# A nanobody interface with a plant bL25 beta domain protein

The target is a protein from the flowering-plant group Pentapetalae that contains the beta domain of large ribosomal subunit protein bL25. The sequence used may represent just one of its domains.

Target sequence: MFLVPKIHRDDEGNILNLVFAWAEDGSELKVEVPIVYTGEDACPGVKKGGTLVKIRKSLKYMCPSEHIPQKIEVDVSNLDIEDRVSIHDPVVHPSLKLLSKNESIPICKVKATYIDIESTEDA

Starting nanobody: EVQLVESGGGLVQPGGSLRLSCAASGVTSRYNEMGWFRQAPGKGREFVATHLSIGSRYRTNYADSVKGRFTISRDNAGNSVYLQMNSLRAEDTAVYYCLFRYVAVKVPGEKYEYWGQGTQVTVSS

A model of the two together, with the target as the first chain:
Amino acid sequence: MFLVPKIHRDDEGNILNLVFAWAEDGSELKVEVPIVYTGEDACPGVKKGGTLVKIRKSLKYMCPSEHIPQKIEVDVSNLDIEDRVSIHDPVVHPSLKLLSKNESIPICKVKATYIDIESTEDA
Amino acid sequence: EVQLVESGGGLVQPGGSLRLSCAASGVTSRYNEMGWFRQAPGKGREFVATHLSIGSRYRTNYADSVKGRFTISRDNAGNSVYLQMNSLRAEDTAVYYCLFRYVAVKVPGEKYEYWGQGTQVTVSS
């Protein structure tokens, strides 16, 4: 039996299709893998008054059924002003294919700012 | 899969210098930490120095016992790390291991930390 721990959904239908019911060994599925951020309290850039901008909430991969990741943990505790995490930085099983696009848009970044409250740069 | 190739160890007199090299291949993320640990016979593995790469920025850390004598650096491509060891002492004698690990991003169940086979450094008259 096979469970899809990540929901590949486009606000309906796609995720609730037969694809998530189960998959035979060796089959491939489109999976939205959620991103979990940790270490914000220790982030040097935030301690200096910068803002952690969480841009992506998930990454999409084509995954073999036996290598579906449950999550991507992004530890921001070493990020300083101007640092960013790319969509290619997650180290996934070699059989996975990254489907998320636009490589210039990172997973997250730390902006130099005095206060970014008036901005809509919320993650 | 990351593979590490170490070089530069050897026999040197006290006060001498050596330069260790570690080349990484198969690297998929620029957000990684490389560095050196050492292990003398009968002792645990001891931190020496690290170089944390964060895209175009970096941070270095050193064990107190080597500060001022050892310098860690990377080549321009960032896939090789070097340890310049000056003013060597008998207590620096050890097998030096290269460390590579991905940082900032972890996927549970995947390998993110790699160790070299080690290179012997012997400081002796």

The site spans target residues P69 to H93. It includes strand segments at I72–D75 and D83–V85, together with neighbouring loops that mix acidic and hydrophobic side chains. Residues are numbered sequentially along each chain, without an antibody numbering scheme. Every structure and binding effect described here is computed, and none is measured.

In the starting model, the binder's third complementarity-determining region (CDR3) lies along a target strand, with A104 and K106 making backbone hydrogen bonds to target D75 and E73. In CDR1, binder Y31 rests against target L79 and V85. A script chooses the replacements, all of them in the binder. Each variant is built on and compared with the best design so far, called the incumbent.

## CDR1 and the CDR3 strand

The variant combining T28R and Y31H, both in CDR1, ranks higher than the starting design and becomes the incumbent. Binder T28 only grazes target H88 and V91, whereas the longer arginine lies against V91 and hydrogen-bonds to the backbone of target V92. Binder H31 gives up the tyrosine's contacts with target L79 and V85, and instead hydrogen-bonds to target D89 and the R84 backbone. A compact polar ring plausibly suits this acidic neighbourhood, although either replacement could account for the gain.

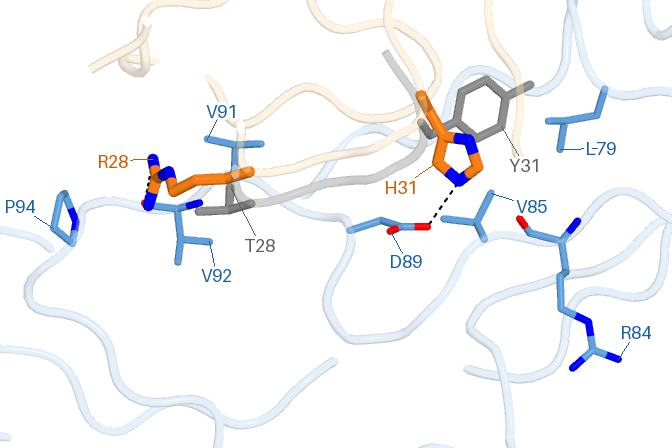
Y31H and T28R near target L79, R84, V85, D89, V91 and V92, with old side chains in gray, new ones in orange and target residues in blue. Here and below, any dashes link polar atoms that lie close in one sampled model; the discussion ignores those that don't recur across predictions.

R28K with K106V is expected to enhance affinity, and both are carried forward. Binder K28 loses the arginine's hydrogen bond and retains only a slight contact with target V91. In CDR3, V106 keeps the backbone pairing with target E73 and adds side-chain contact with it. Valine favors extended strands, which may help here. The pose also shifts, giving binder R30 a salt bridge to target D89, so the benefit may arise partly away from the replaced residues.

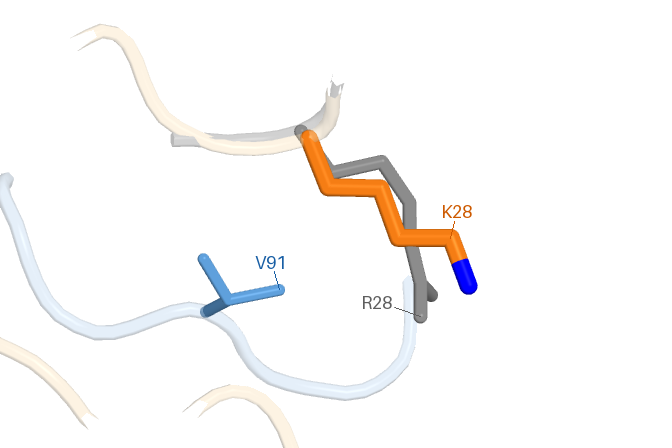
R28K beside target V91, with the old binder laid onto the new pose.

A variant carrying K28T, V106I, V107F and E113D ranks far lower, so the incumbent stands. Binder I106 leaves target E73 for a hydrophobic cluster of target V33, Y61, P69, I72 and V92, and pairs with the target V91 backbone. Binder F107 moves from target V91 to backbone bonds with target Q70 and K71. Contacts at binder positions 28 and 113 stay marginal or absent. The larger side chains appear to rearrange CDR3, and the new burial may not compensate for the lost pairing.

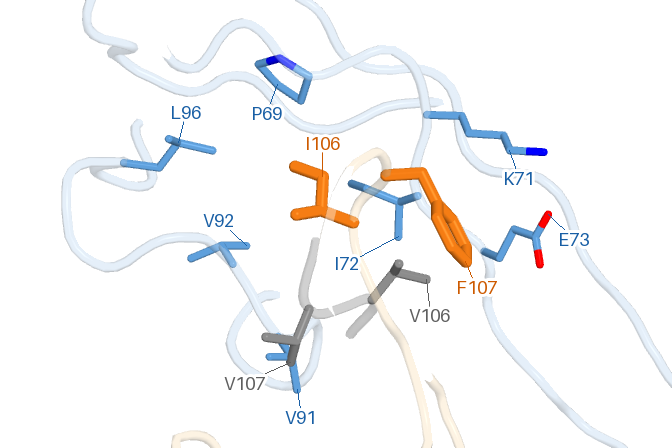
V106I and V107F among target P69, K71, I72, E73, V91 and V92, with the old binder laid onto the new pose.

## CDR2 and the target's N78–D83 segment

Together, R59Y and V107Y are expected to reduce affinity greatly, and neither is kept. In CDR2, Y59 exchanges the arginine's bond to the target N78 backbone for contact with target D80 and a hydrogen bond to D83. Binder Y107, like the earlier phenylalanine, leaves target V91 for Q70, K71 and E73. The pose shifts, breaking binder R30's salt bridge and binder I54's contact with target N78. An aromatic ring at position 107 may be too bulky for the incumbent's arrangement.

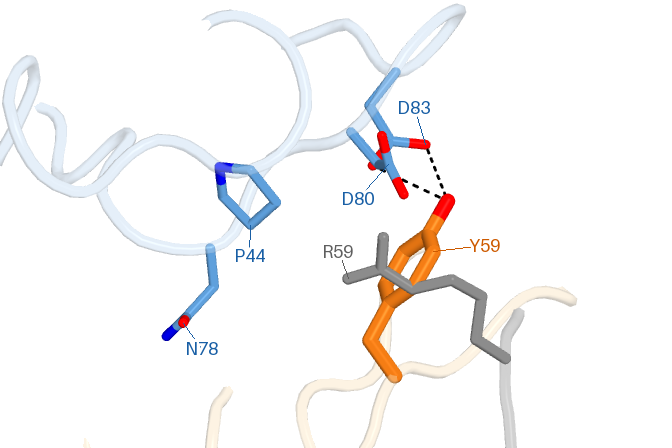
R59Y near target N78, D80 and D83.

With I54V, R57Y, R101G and P108F, the design ranks far lower and is discarded. No reliable complex is predicted, so only the former contacts can guide interpretation. In the incumbent, binder I54 sits against target N78, L79 and D83, while binder R57 forms a salt bridge with D83. In CDR3, R101 hydrogen-bonds to target N78 and P108 brushes target V91. Removing two positive charges from a binder facing an acidic surface is one plausible cause.

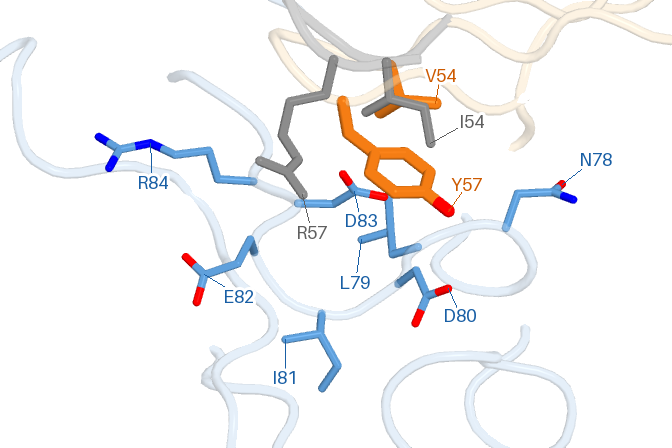
R57Y and I54V beside target N78 to R84, with the variant laid onto the incumbent's pose.

The pair I54Q and P108R also ranks far lower and is dropped. Binder Q54 hydrogen-bonds to target N78 and the D75 backbone, but lacks the isoleucine's contacts with target L79 and D83. Binder R108 finds no stable partner, and the shifted pose loses binder R30's salt bridge. The new polar bonds may be a poor exchange for nonpolar cover over target L79.

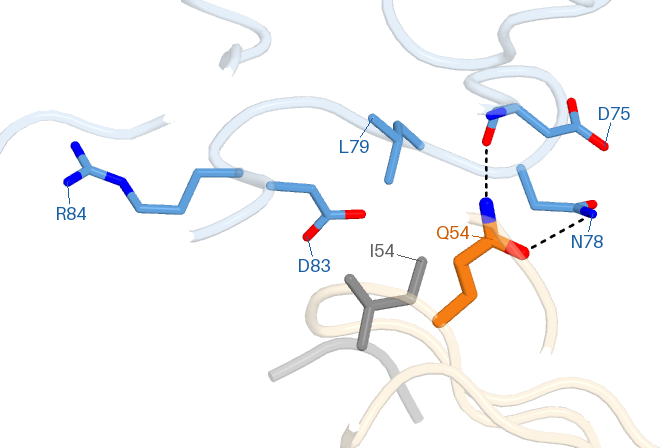
I54Q near target D75, N78, L79 and D83.

A large reduction in affinity is expected from I54D with A104R, and the incumbent remains. The variant cannot be placed with confidence. Aspartate at binder position 54 would put a negative charge near target D83, where isoleucine had fitted. Arginine at 104 could in principle complement target D75, but the alanine binds that residue through its backbone, and a long side chain may crowd such a close approach.

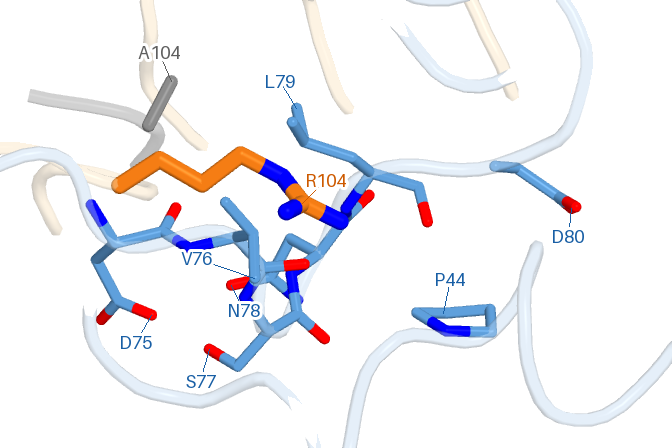
A104R near target D75, N78, L79 and D80, with the variant laid onto the incumbent's pose.

The combination of S29T, I54R, R101L and V107I ranks far lower and is set aside, again without a dependable model of the complex. Binder S29 and V107 had contacted target V91, the serine only lightly, and their replacements are conservative. The sharper chemical changes lie near target N78, where binder position 54 gains a long charged side chain and position 101 loses one. Their separate effects cannot be resolved.

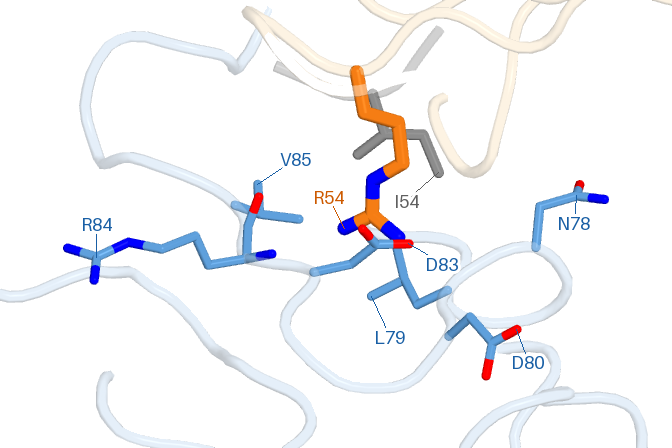
I54R near target N78, L79, D80 and D83, with the variant laid onto the incumbent's pose.

S29A with I54K is expected to reduce affinity sharply and is not retained. Binder A29 remains at the fringe, skimming target D89 and V91. Binder K54 makes a salt bridge with target D83 and bonds to the N78 backbone, but the contact with target L79 disappears and the pose shifts. Even a complementary charge thus seems unable to stand in for isoleucine's branched hydrocarbon, although position 54 is never varied alone.

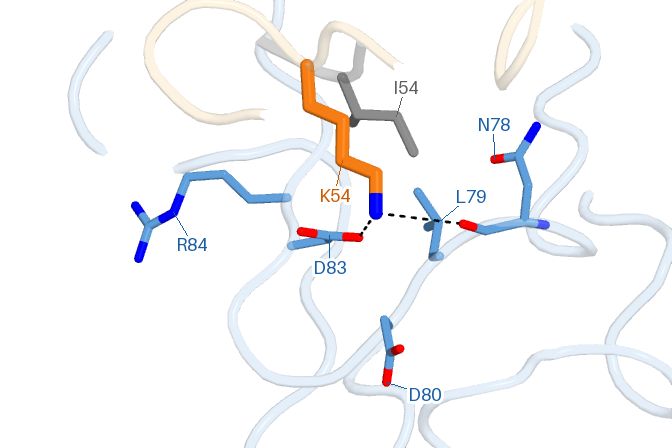
I54K near target N78, L79, D80 and D83.

## The CDR3 backbone and its flanking loops

Introducing A104P and V107D gives a design that ranks far lower, leaving the incumbent in place. No convincing pose emerges. Proline has no backbone NH and restricts chain geometry, so it could disrupt the pairing of binder position 104 with target D75. Aspartate at 107 brings a charge to a position that had rested on hydrophobic target V91.

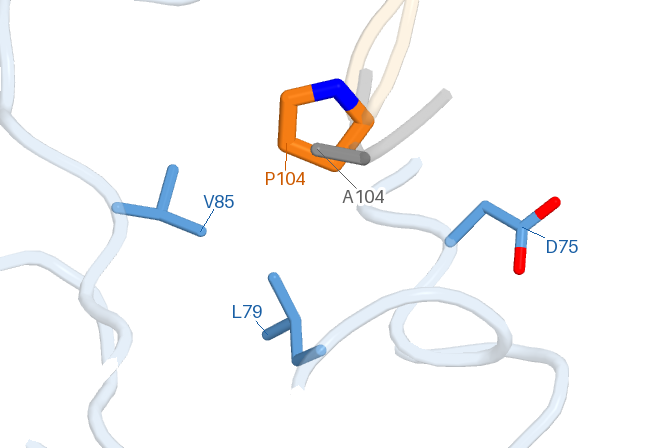
A104P near target D75, L79 and V85.

L52S, R57D, A104G and V106I together rank far lower and are rejected, with no trustworthy complex to inspect. Binder L52 had only a slight contact with target N78, but R57D reverses the charge facing target D83. The other two replacements affect the residues paired with target D75 and E73. Glycine could loosen this strand, and isoleucine at 106 has already accompanied a rearrangement of it.

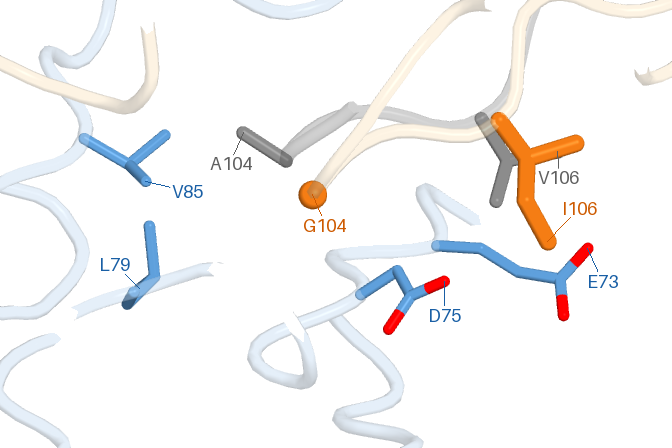
A104G and V106I near target E73, D75, L79 and V85, with the variant laid onto the incumbent's pose.

Affinity is expected to fall steeply with H31F and R101E, so neither is adopted. The binder's position is left uncertain. Phenylalanine cannot reproduce binder H31's side-chain hydrogen bond to target D89. Glutamate at 101 replaces a hydrogen-bond donor to target N78 with a negative charge, which the nearby target aspartates may repel.

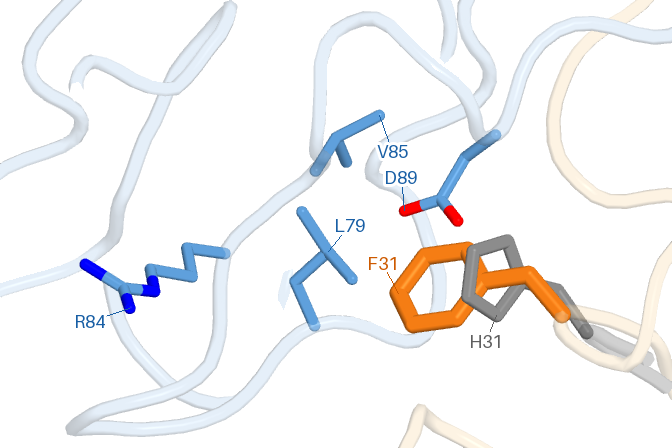
H31F near target L79, R84, V85 and D89.

The variant with R57L, R101L, A104P and V107I ranks far lower and goes no further. It too lacks a reliable pose. The leucines cannot make the arginines' polar bonds to target D83 and N78, and proline again threatens the pairing with target D75. These changes may obscure any effect of the small enlargement at binder position 107, beside target V91.

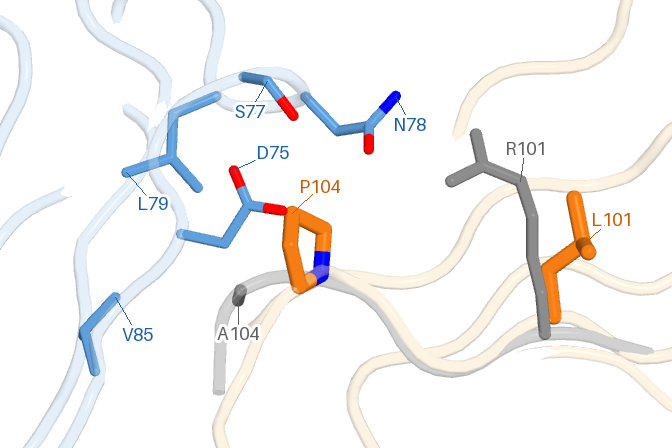
A104P and R101L near target D75, N78, L79 and V85, with the variant laid onto the incumbent's pose.

K28T, R30S, H31F and V106I are jointly expected to reduce affinity by a wide margin, and the incumbent is unchanged. Binder T28 stays peripheral. Binder S30 loses the salt bridge to target D89, while F31 lies against target V85 and D89 without the histidine's hydrogen bond. Binder I106 again enters the cluster around target Y61 and I72, and binder V103 now pairs with target D75, suggesting a slipped strand. Both the slip and the lost polar bonds could contribute.

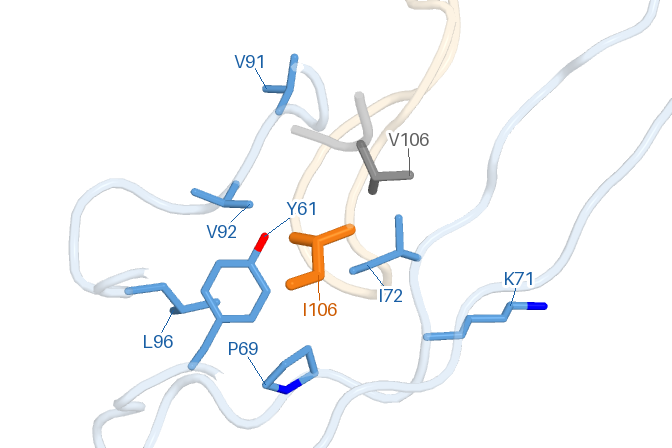
V106I among target Y61, P69, I72, V91 and V92, with the old binder laid onto the new pose.

## The two ends of the paired strand

The variant bearing S29G, R59S, Y102I and P108E ranks higher and becomes the incumbent. Binder I102 reaches target V91, where the tyrosine had no steady contact. Binder E108 lies against target Q70 and K71, hydrogen-bonding to the backbone of each. Replacing proline frees a backbone NH and may extend the strand pairing, although no replacement can be credited alone. Binder G29, like the serine, only brushes target V91. In the shifted pose, binder S59 and R101 no longer bond to target N78, suggesting that those bonds are dispensable. Binder R57 now bonds to the N78 backbone and keeps its salt bridge with target D83.

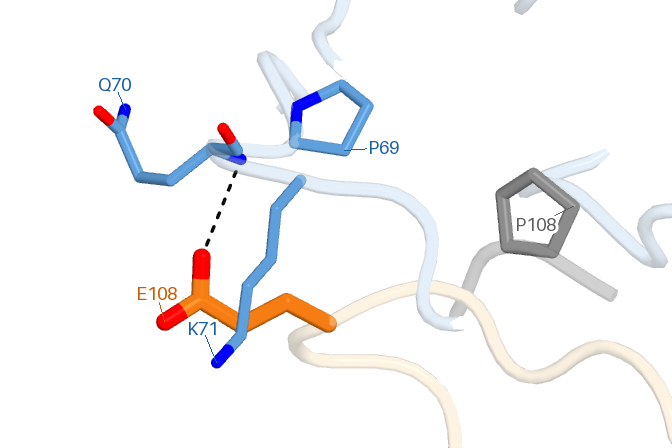
P108E beside target P69, Q70 and K71, with the old binder laid onto the new pose.

On this background, R57L with A104N ranks far lower and is not kept. No confident placement is found. Leucine can make neither of binder R57's bonds to target N78 and D83. Asparagine adds polar bulk where binder A104 pairs with target D75, and it favors strands only weakly. Either change could unsettle the interface.

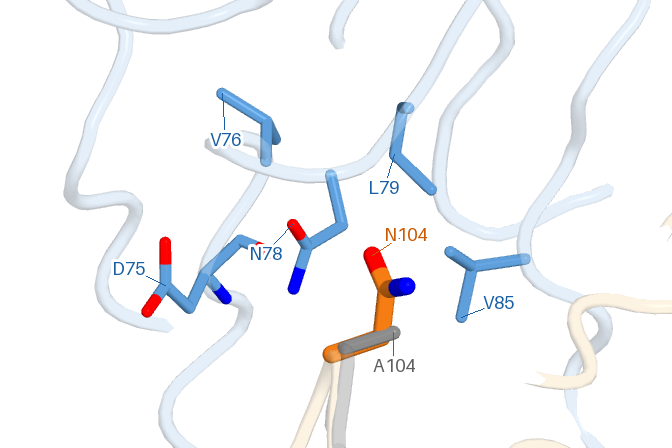
A104N near target D75, N78, L79 and V85.

## What the target wants from a binder

The best design carries T28K, S29G, Y31H, R59S, Y102I, K106V and P108E relative to the start. It ranks far higher than the starting nanobody, and its interface is predicted with confidence.

Best design: EVQLVESGGGLVQPGGSLRLSCAASGVKGRHNEMGWFRQAPGKGREFVATHLSIGSRYSTNYADSVKGRFTISRDNAGNSVYLQMNSLRAEDTAVYYCLFRIVAVVVEGEKYEYWGQGTQVTVSS

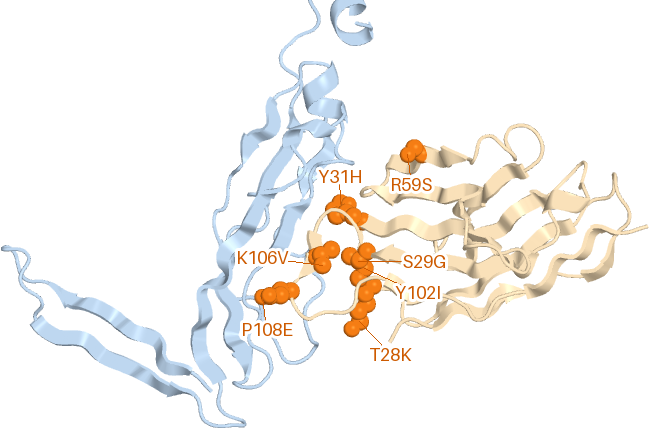
The whole final complex, with the target in pale blue, the binder in pale orange and side chains that differ from the start as orange spheres.

The predictions favor a CDR3 that pairs with the target's strand, through the backbones of binder A104, V106 and E108 opposite target D75, E73 and K71. Compact hydrophobic side chains support this pairing. Binder I102 meets target V91, binder V105 covers target V74, V85 and P90, and binder V107 meets target P69, P90 and V92. Farther along, binder E110 bonds to the target H93 backbone.

On either side, the models favor positive charges and hydrogen-bond donors facing the target's aspartates: binder R30 and H31 at target D89, and binder R57 at target D83. They also favor nonpolar side chains in CDR2, with binder I54 against target L79 and L52 against target N78.

The changes to avoid, on these predictions, are departures from alanine at binder position 104, isoleucine at 106, aromatic or acidic residues at 107, polar or charged residues at 54, and loss of the polar groups at 30, 31 and 57. Replacing binder R101 also accompanies only lower-ranking variants, although its hydrogen bond is absent from the best design. Because every variant combines replacements, these preferences remain inferences. Overall, the predictions favor contacts that extend the existing strand pairing while preserving its register and the salt bridges beside it.